# Design review: a minibinder for a ProQ/FinO domain protein

The target is a ProQ/FinO domain-containing protein from Enterobacterales.

Target sequence: MTIQTLTLKRKNPPATNTPKRIQVKTLQETPQQPKKKNKADVHAKKKQHRIDRIAQHWTLFSEPEAKPLMIGIKEALIEDAKDRELDIPESHIKQGLRSYISRKAYLKALTLGGNRFDMNGQPSGEVTPEQQSIAEQKLIEWLKK

Starting binder: GSEEEVREDVRDLLEEYREYLREAEDVDDIYERREYPVEEVRFFGVEEGDLEEEKIAMKLFEELFEEMKEEIIKENQ

Folding the sequences together gives this model.
Amino acid sequence: MTIQTLTLKRKNPPATNTPKRIQVKTLQETPQQPKKKNKADVHAKKKQHRIDRIAQHWTLFSEPEAKPLMIGIKEALIEDAKDRELDIPESHIKQGLRSYISRKAYLKALTLGGNRFDMNGQPSGEVTPEQQSIAEQKLIEWLKK
Amino acid sequence: GSEEEVREDVRDLLEEYREYLREAEDVDDIYERREYPVEEVRFFGVEEGDLEEEKIAMKLFEELFEEMKEEIIKENQ
């Protein structure tokens, strides 16, 4: 008992876990373990996490198709969170909305035009022709990258 | 949108990325990671159809990003 415990106390490791710093160095074996670090994948997961946090309270954000949001949606969500005493800070609402809006799927939804939607998924306002045109420009610019 | 509102929004955006930028291995990696918040800046003004807001936001982003980069560099000294 004490044998492994002492090792652990010295900190480390099995290991195994989490202190990846320690584990990686100790091995020295090195050939390359192919750790695929795709920064784009990491970034996409962080954006999705921000969206998921607001989707826990407003299911519109969990729907598979992106929908144009009503003008004023941020203020509506903040007021609803206050009125229902939801356990979500205002900063997470801002972050989630920005992440939701900054997706290719959202630009595509704007270019199609039509309704905007409130926090309950009901029609509230419309995408104007000017807003459609700007979204189309930004989508074209995105595809050129 | 006033310029001060845009500045506050850009600052909030950069704060979302502060920890991601801290994870960078070196200064070159900080600049490589910059592309992700920059991509979000390109969406400023999209809801209102305001192309000028994106330009203002990008200028402010460049200023605020350099400030945050310097903060991060000092933390590692």

All structures and binding effects described here are computed, and none has been measured.

## The end of helix 2 and the adjoining loop

The first mutant, R42E/F43M, has a much lower predicted affinity than the starting design, which remains the incumbent. Originally, the binder's R42 backbone hydrogen-bonds to target K138, and its F43 lies against target S102, L107 and W142. The mutant cannot be placed reliably, so its contacts offer no explanation.

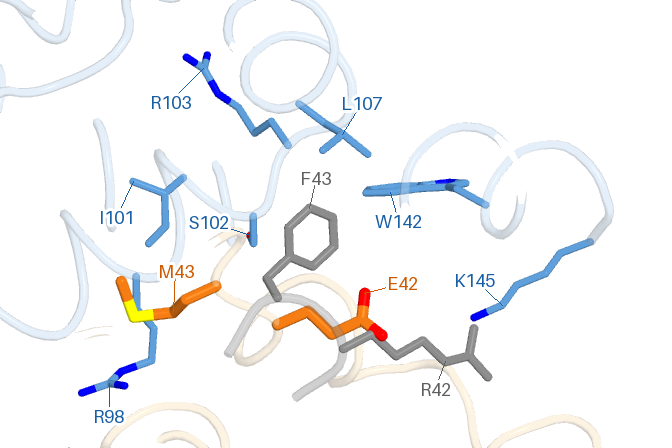
R42E/F43M near target S102, L107, W142 and K145, with old side chains gray, new ones orange and target residues blue. Only one of the repeated predictions is pictured each time, with dashes for its possible hydrogen bonds; the text follows the consensus of the predictions, so the two can differ.

F43M alone is expected to enhance affinity and becomes the incumbent. Methionine keeps target S102 and L107 but gives up W142, and binder E39 loses its salt bridge to target K145. A flexible side chain may fit this patch more easily. The comparison implicates R42E in the previous result, at least in that background.

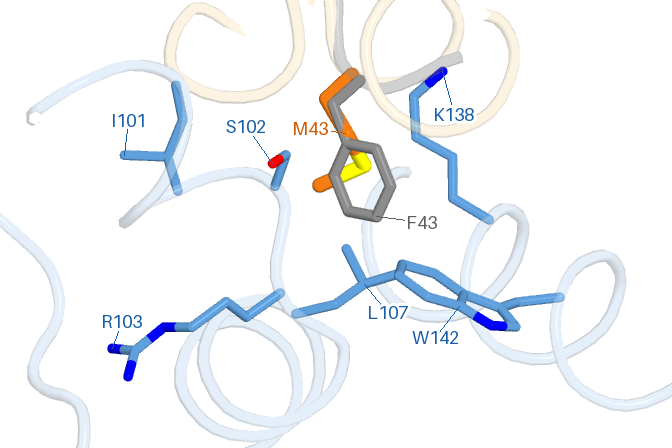
F43M beside target S102, L107 and W142.

Adding E16D/E47N is predicted to be helpful, and both mutations carry forward. On helix 1, D16 keeps target R50 and Q95 and adds a salt bridge to R98. In the loop, N47 gives up the salt bridge to target R116 but hydrogen-bonds to it and to Y106. Binder E40 also pairs with target R98, and binder E48 meets target I71. Neither mutation can be credited alone.

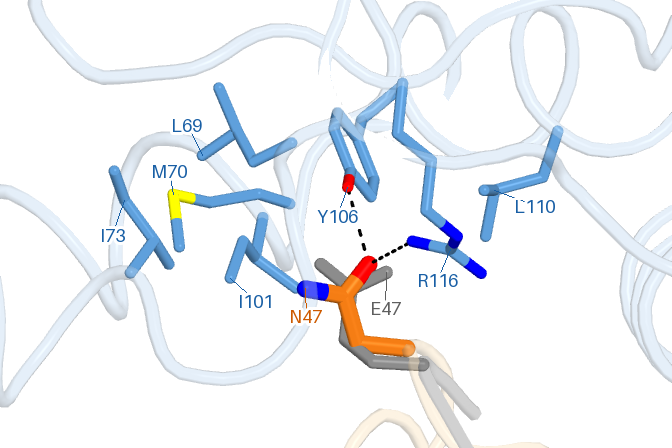
E47N among target L69, I101, Y106 and R116.

## Helices 1 and 2

L13K/E40D is far inferior by the score. Binder L13 and E40 both contact target R98 in the incumbent, whereas the mutant binds in a different orientation, with K13 against target R50 and D40 against target H43. Adding a positive charge near arginines and shortening the acid could each disrupt the arrangement around R98.

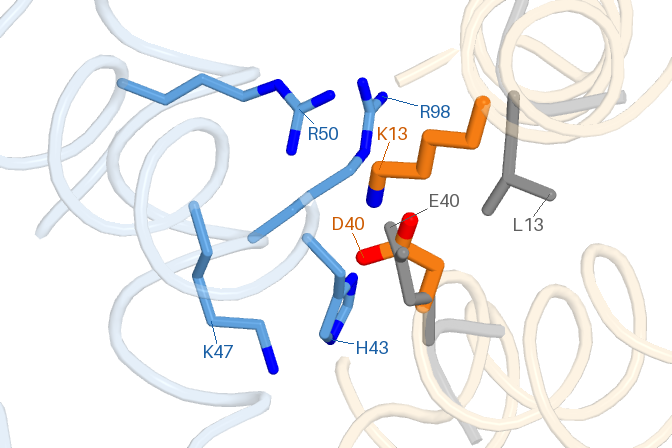
L13K/E40D near target H43, R50 and R98, with the old binder superimposed on the new pose.

Predicted affinity is higher with R33Y/P37A, making it the incumbent. Y33 rests against target K39 as the arginine did, and binder position 37 has no lasting contact before or after. Binder D29 and E32 now also lie against that lysine, while Y20 replaces Y17 as the hydrogen-bond partner of target H43. Relief of charge repulsion and removal of a helical proline are both plausible causes.

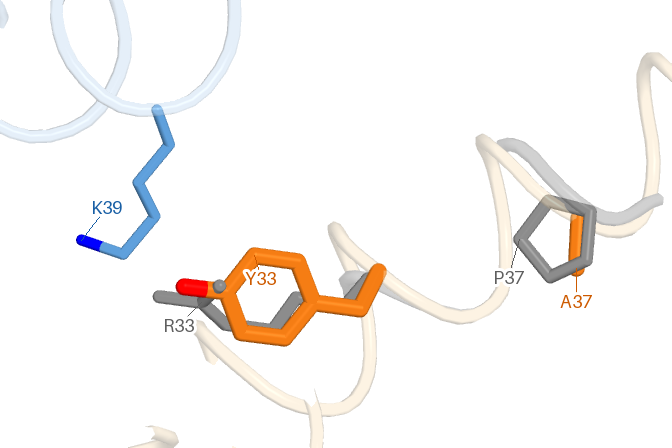
R33Y/P37A with target K39.

M43Y leaves predicted affinity about the same and is not kept. The ring retains target S102 and L107 and adds R103 and W142 as the binder shifts, so covering more of this patch brings no evident benefit.

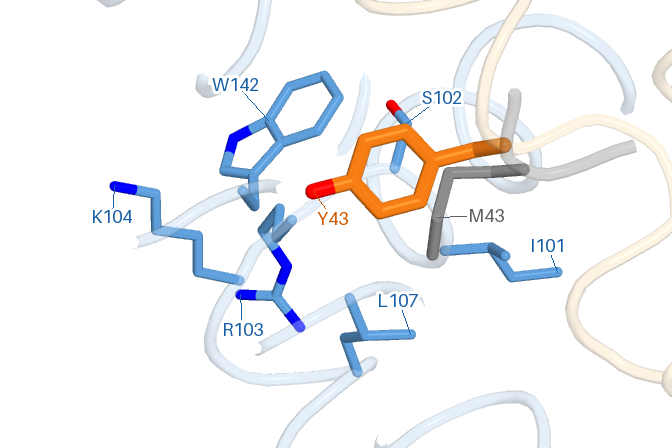
M43Y beside target S102, R103, L107 and W142.

## The loop and the target's C-terminal helix

N47E/L51Y is expected to reduce affinity. Glutamate restores the salt bridge to target R116 but lacks asparagine's hydrogen bond to the target L69 backbone. Y51 keeps target I134 and adds Q137. The binder shifts, and its E48 leaves target I71. This fits a preference for asparagine at 47, although Y51 could be responsible.

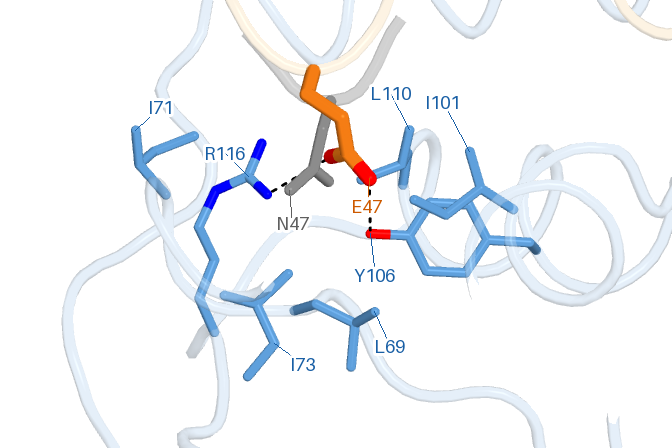
N47E among target L69, I71, Y106 and R116.

The single mutation E54W is predicted to be harmful. On helix 3, a salt bridge to target K138 gives way to simple packing, and the binder's R42 backbone loses its hydrogen bond to the same lysine. A large ring appears to be a poor substitute for these polar interactions.

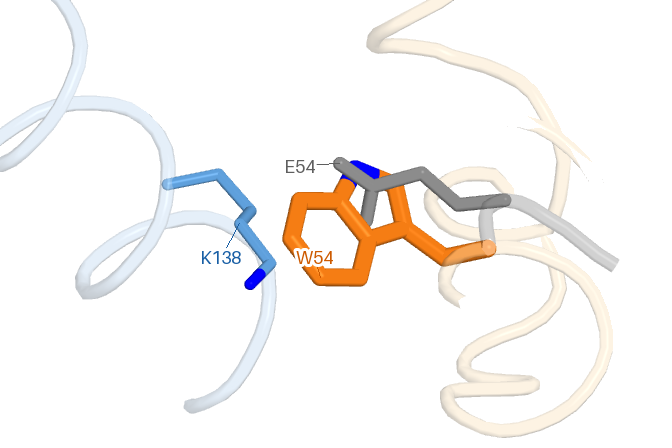
E54W beside target K138.

R42E/L60I ties with the incumbent by the score and is set aside. E42 preserves the backbone hydrogen bond to target K138 and adds a salt bridge to K145. Binder position 60 makes no steady contact with either side chain.

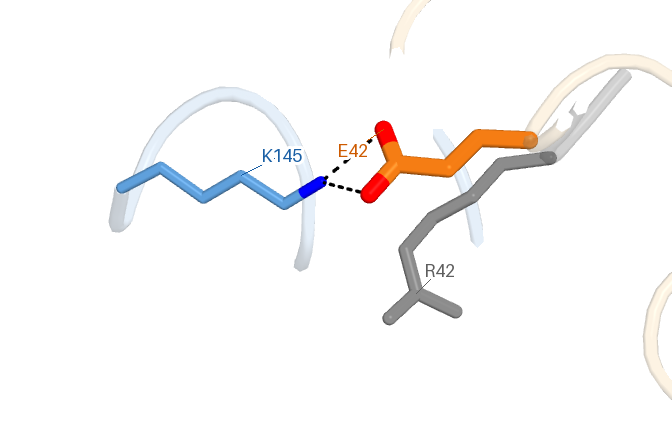
R42E, from R42E/L60I, with target K145.

On its own, R42E is predicted to be harmless, but it is not adopted. The backbone bond again survives and the bridge to target K145 again forms, without apparent gain. The contrast with the first mutant suggests that tolerance for glutamate depends on the rest of the binder, for reasons the contacts do not reveal.

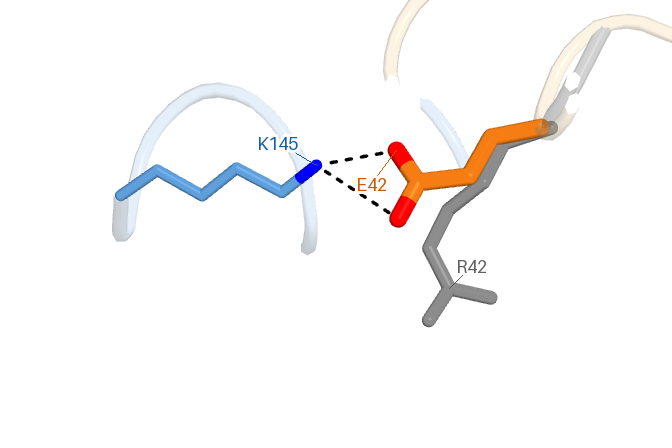
R42E alone with target K145.

With E39R/I73Y, predicted affinity is essentially unchanged, and the incumbent stands. Binder E39 only grazes target W142, whereas arginine lies against it but brings a like charge near K145, effects that may cancel. Binder position 73 forms no lasting target contact in either design.

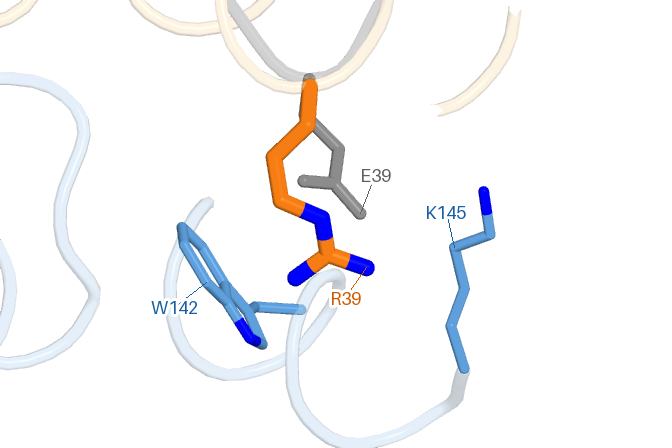
E39R near target W142 and K145.

E54S/K69I is inferior by the score. Serine hydrogen-bonds to target K138 but cannot form a salt bridge, and binder position 69 remains without a steady partner. The binder shifts, losing its R42 backbone bond to that lysine and polar links to target H43 and K35. As with E54W, the missing charge is a likely cause, though it is not isolated here.

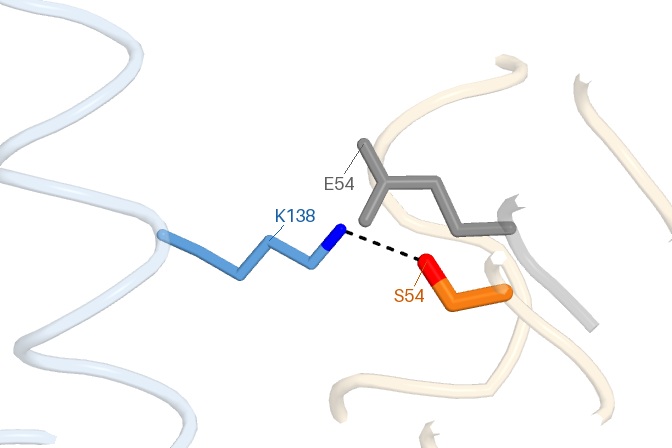
E54S beside target K138.

## Helix 1 and the loop

Predicted affinity is lower for L13Y/V27E. Leucine lies against target R98, but tyrosine finds no stable contact, and binder position 27 has none in either form. In the shifted complex, binder D16 also loses its salt bridge to R98. The ring may fit poorly where leucine sat, although V27E could contribute.

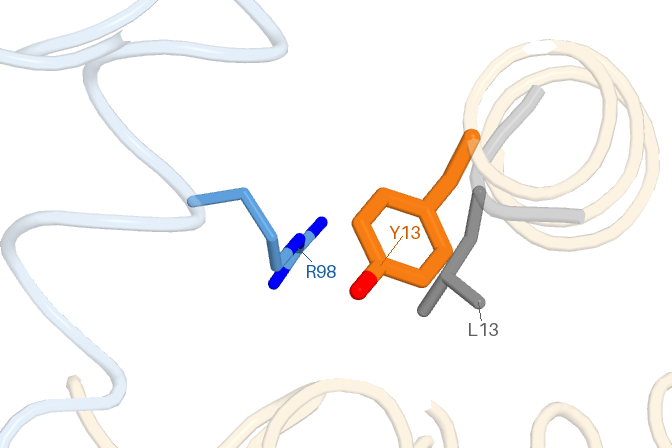
L13Y near target R98.

D16W/N47Y is expected to reduce affinity. W16 touches target R50 and Q95 but forfeits the salt bridges to R50 and R98. Y47 spreads over target L69, M70, I71, I73 and I101 and hydrogen-bonds to the backbone there, giving up side-chain bonds to Y106 and R116. Binder L13 and E40 also lose their interactions with target R98. The added packing seems not to repay these losses.

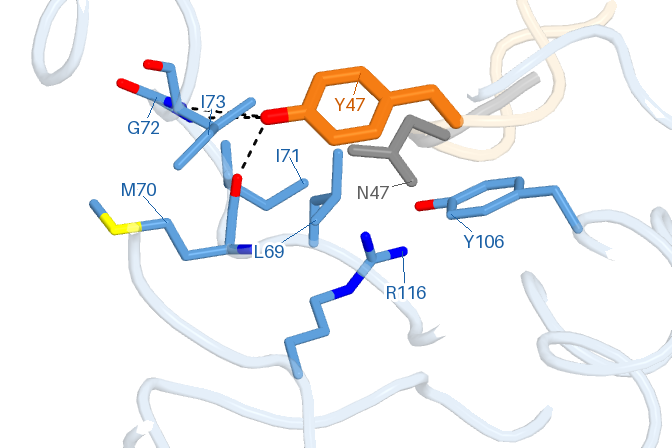
N47Y with target L69, M70, I71, I73, Y106 and R116.

## Helices 2 and 3

E39K/E54R is predicted to be very harmful. Binder K39 has no steady contact, while R54 puts a positive charge beside target K138, the glutamate's former partner. Despite a new salt bridge to target E141, the binder shifts and loses its R42 backbone bond. Repulsion at position 54 would fit the earlier results there, but E39K may share the blame.

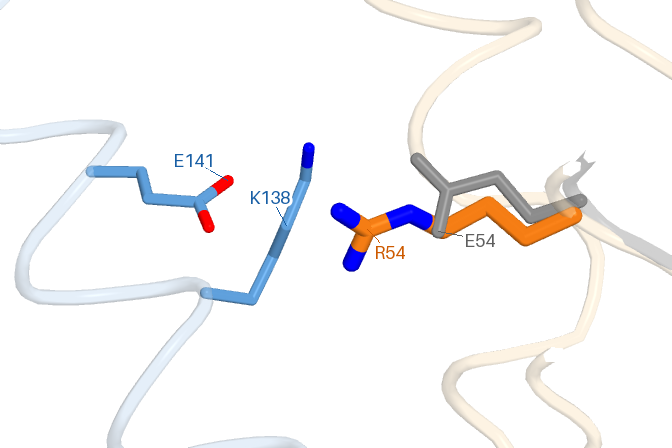
E54R near target K138 and E141.

For L51F/I72N, predicted affinity is far lower. Phenylalanine meets target I134 just as leucine does, and binder position 72 has no steady target contact either way. Binder D16 loses a hydrogen bond to target Q95, which hardly explains so large a drop. Asparagine might instead destabilize the binder's own helical packing.

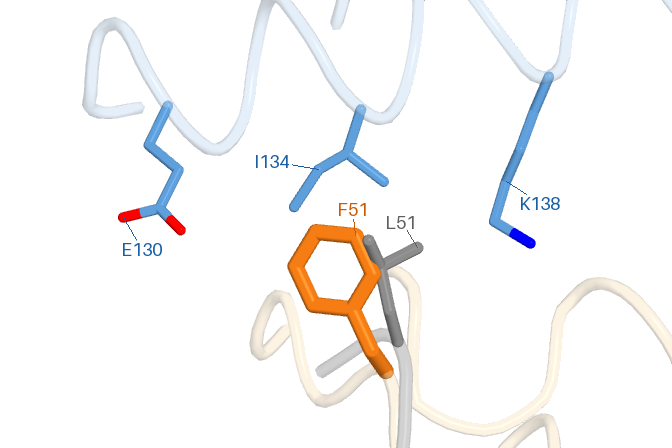
L51F near target E130, I134 and K138.

K69L is inferior to the incumbent by the score. The lysine has no stable partner, while leucine reaches L6 near the target's N terminus. The binder shifts, and its D16 loses bonds to target Q95 and R98, suggesting that the new contact comes at the expense of helix 1.

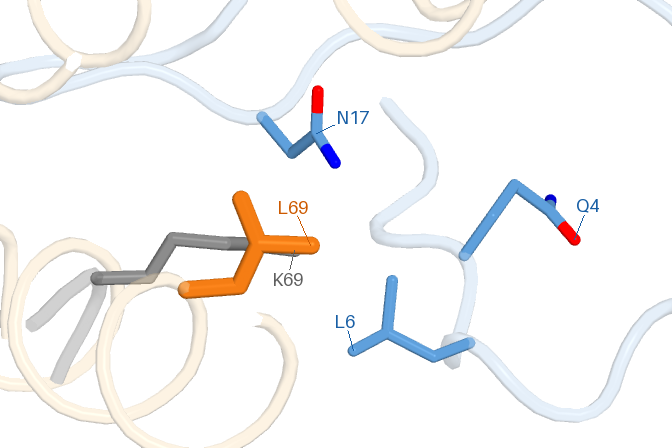
K69L with target Q4, L6 and N17.

Y36N/E39L is predicted to be harmless, though it does not displace the incumbent. Asparagine loses tyrosine's contacts with target H43 and the A40 backbone, while leucine settles against target W142. The binder shifts, and new salt bridges from its D9 to target K94 and R98 may offset the losses.

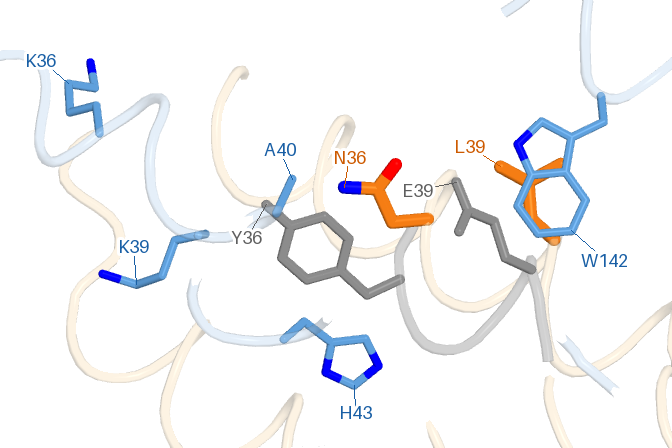
Y36N/E39L near target A40, H43 and W142.

## The whole interface

The best design is the R33Y/P37A mutant, which carries E16D/R33Y/P37A/F43M/E47N in all. Its predicted affinity is far higher than that of the starting design, and its interface is modelled with confidence.

Final binder: GSEEEVREDVRDLLEDYREYLREAEDVDDIYEYREYAVEEVRMFGVNEGDLEEEKIAMKLFEELFEEMKEEIIKENQ

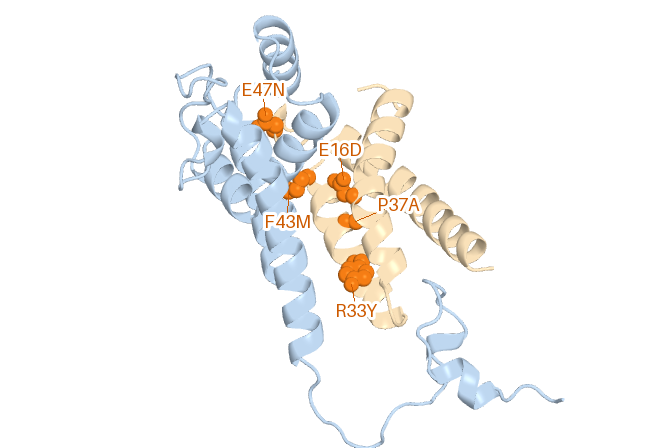
The final complex, with the target pale blue, the binder pale orange and the mutated side chains as orange spheres.

The predictions favor acids facing the target's basic residues: binder D16 at target R50 and R98, binder E40 at R98, and binder D29 at target K39. The best-supported case is binder E54 at target K138, since every mutant replacing it fares worse. Extra salt bridges do not always pay, as binder E42 shows.

For packing, they favor methionine at binder position 43 over phenylalanine, with tyrosine about equal to methionine. Paired mutations give more tentative support to binder L13 against target R98, L51 against target I134, Y33 against target K39 together with a helix-friendly binder A37, and a compact N47 hydrogen-bonding to target Y106 and R116. Binder positions 36, 39 and 42 look tolerant in this design.

The predictions argue against positive charge at binder position 54 and possibly 13, against trading salt bridges for bulky rings, and against assuming that helix 3 positions without target contacts, such as 69 and 72, are free to change.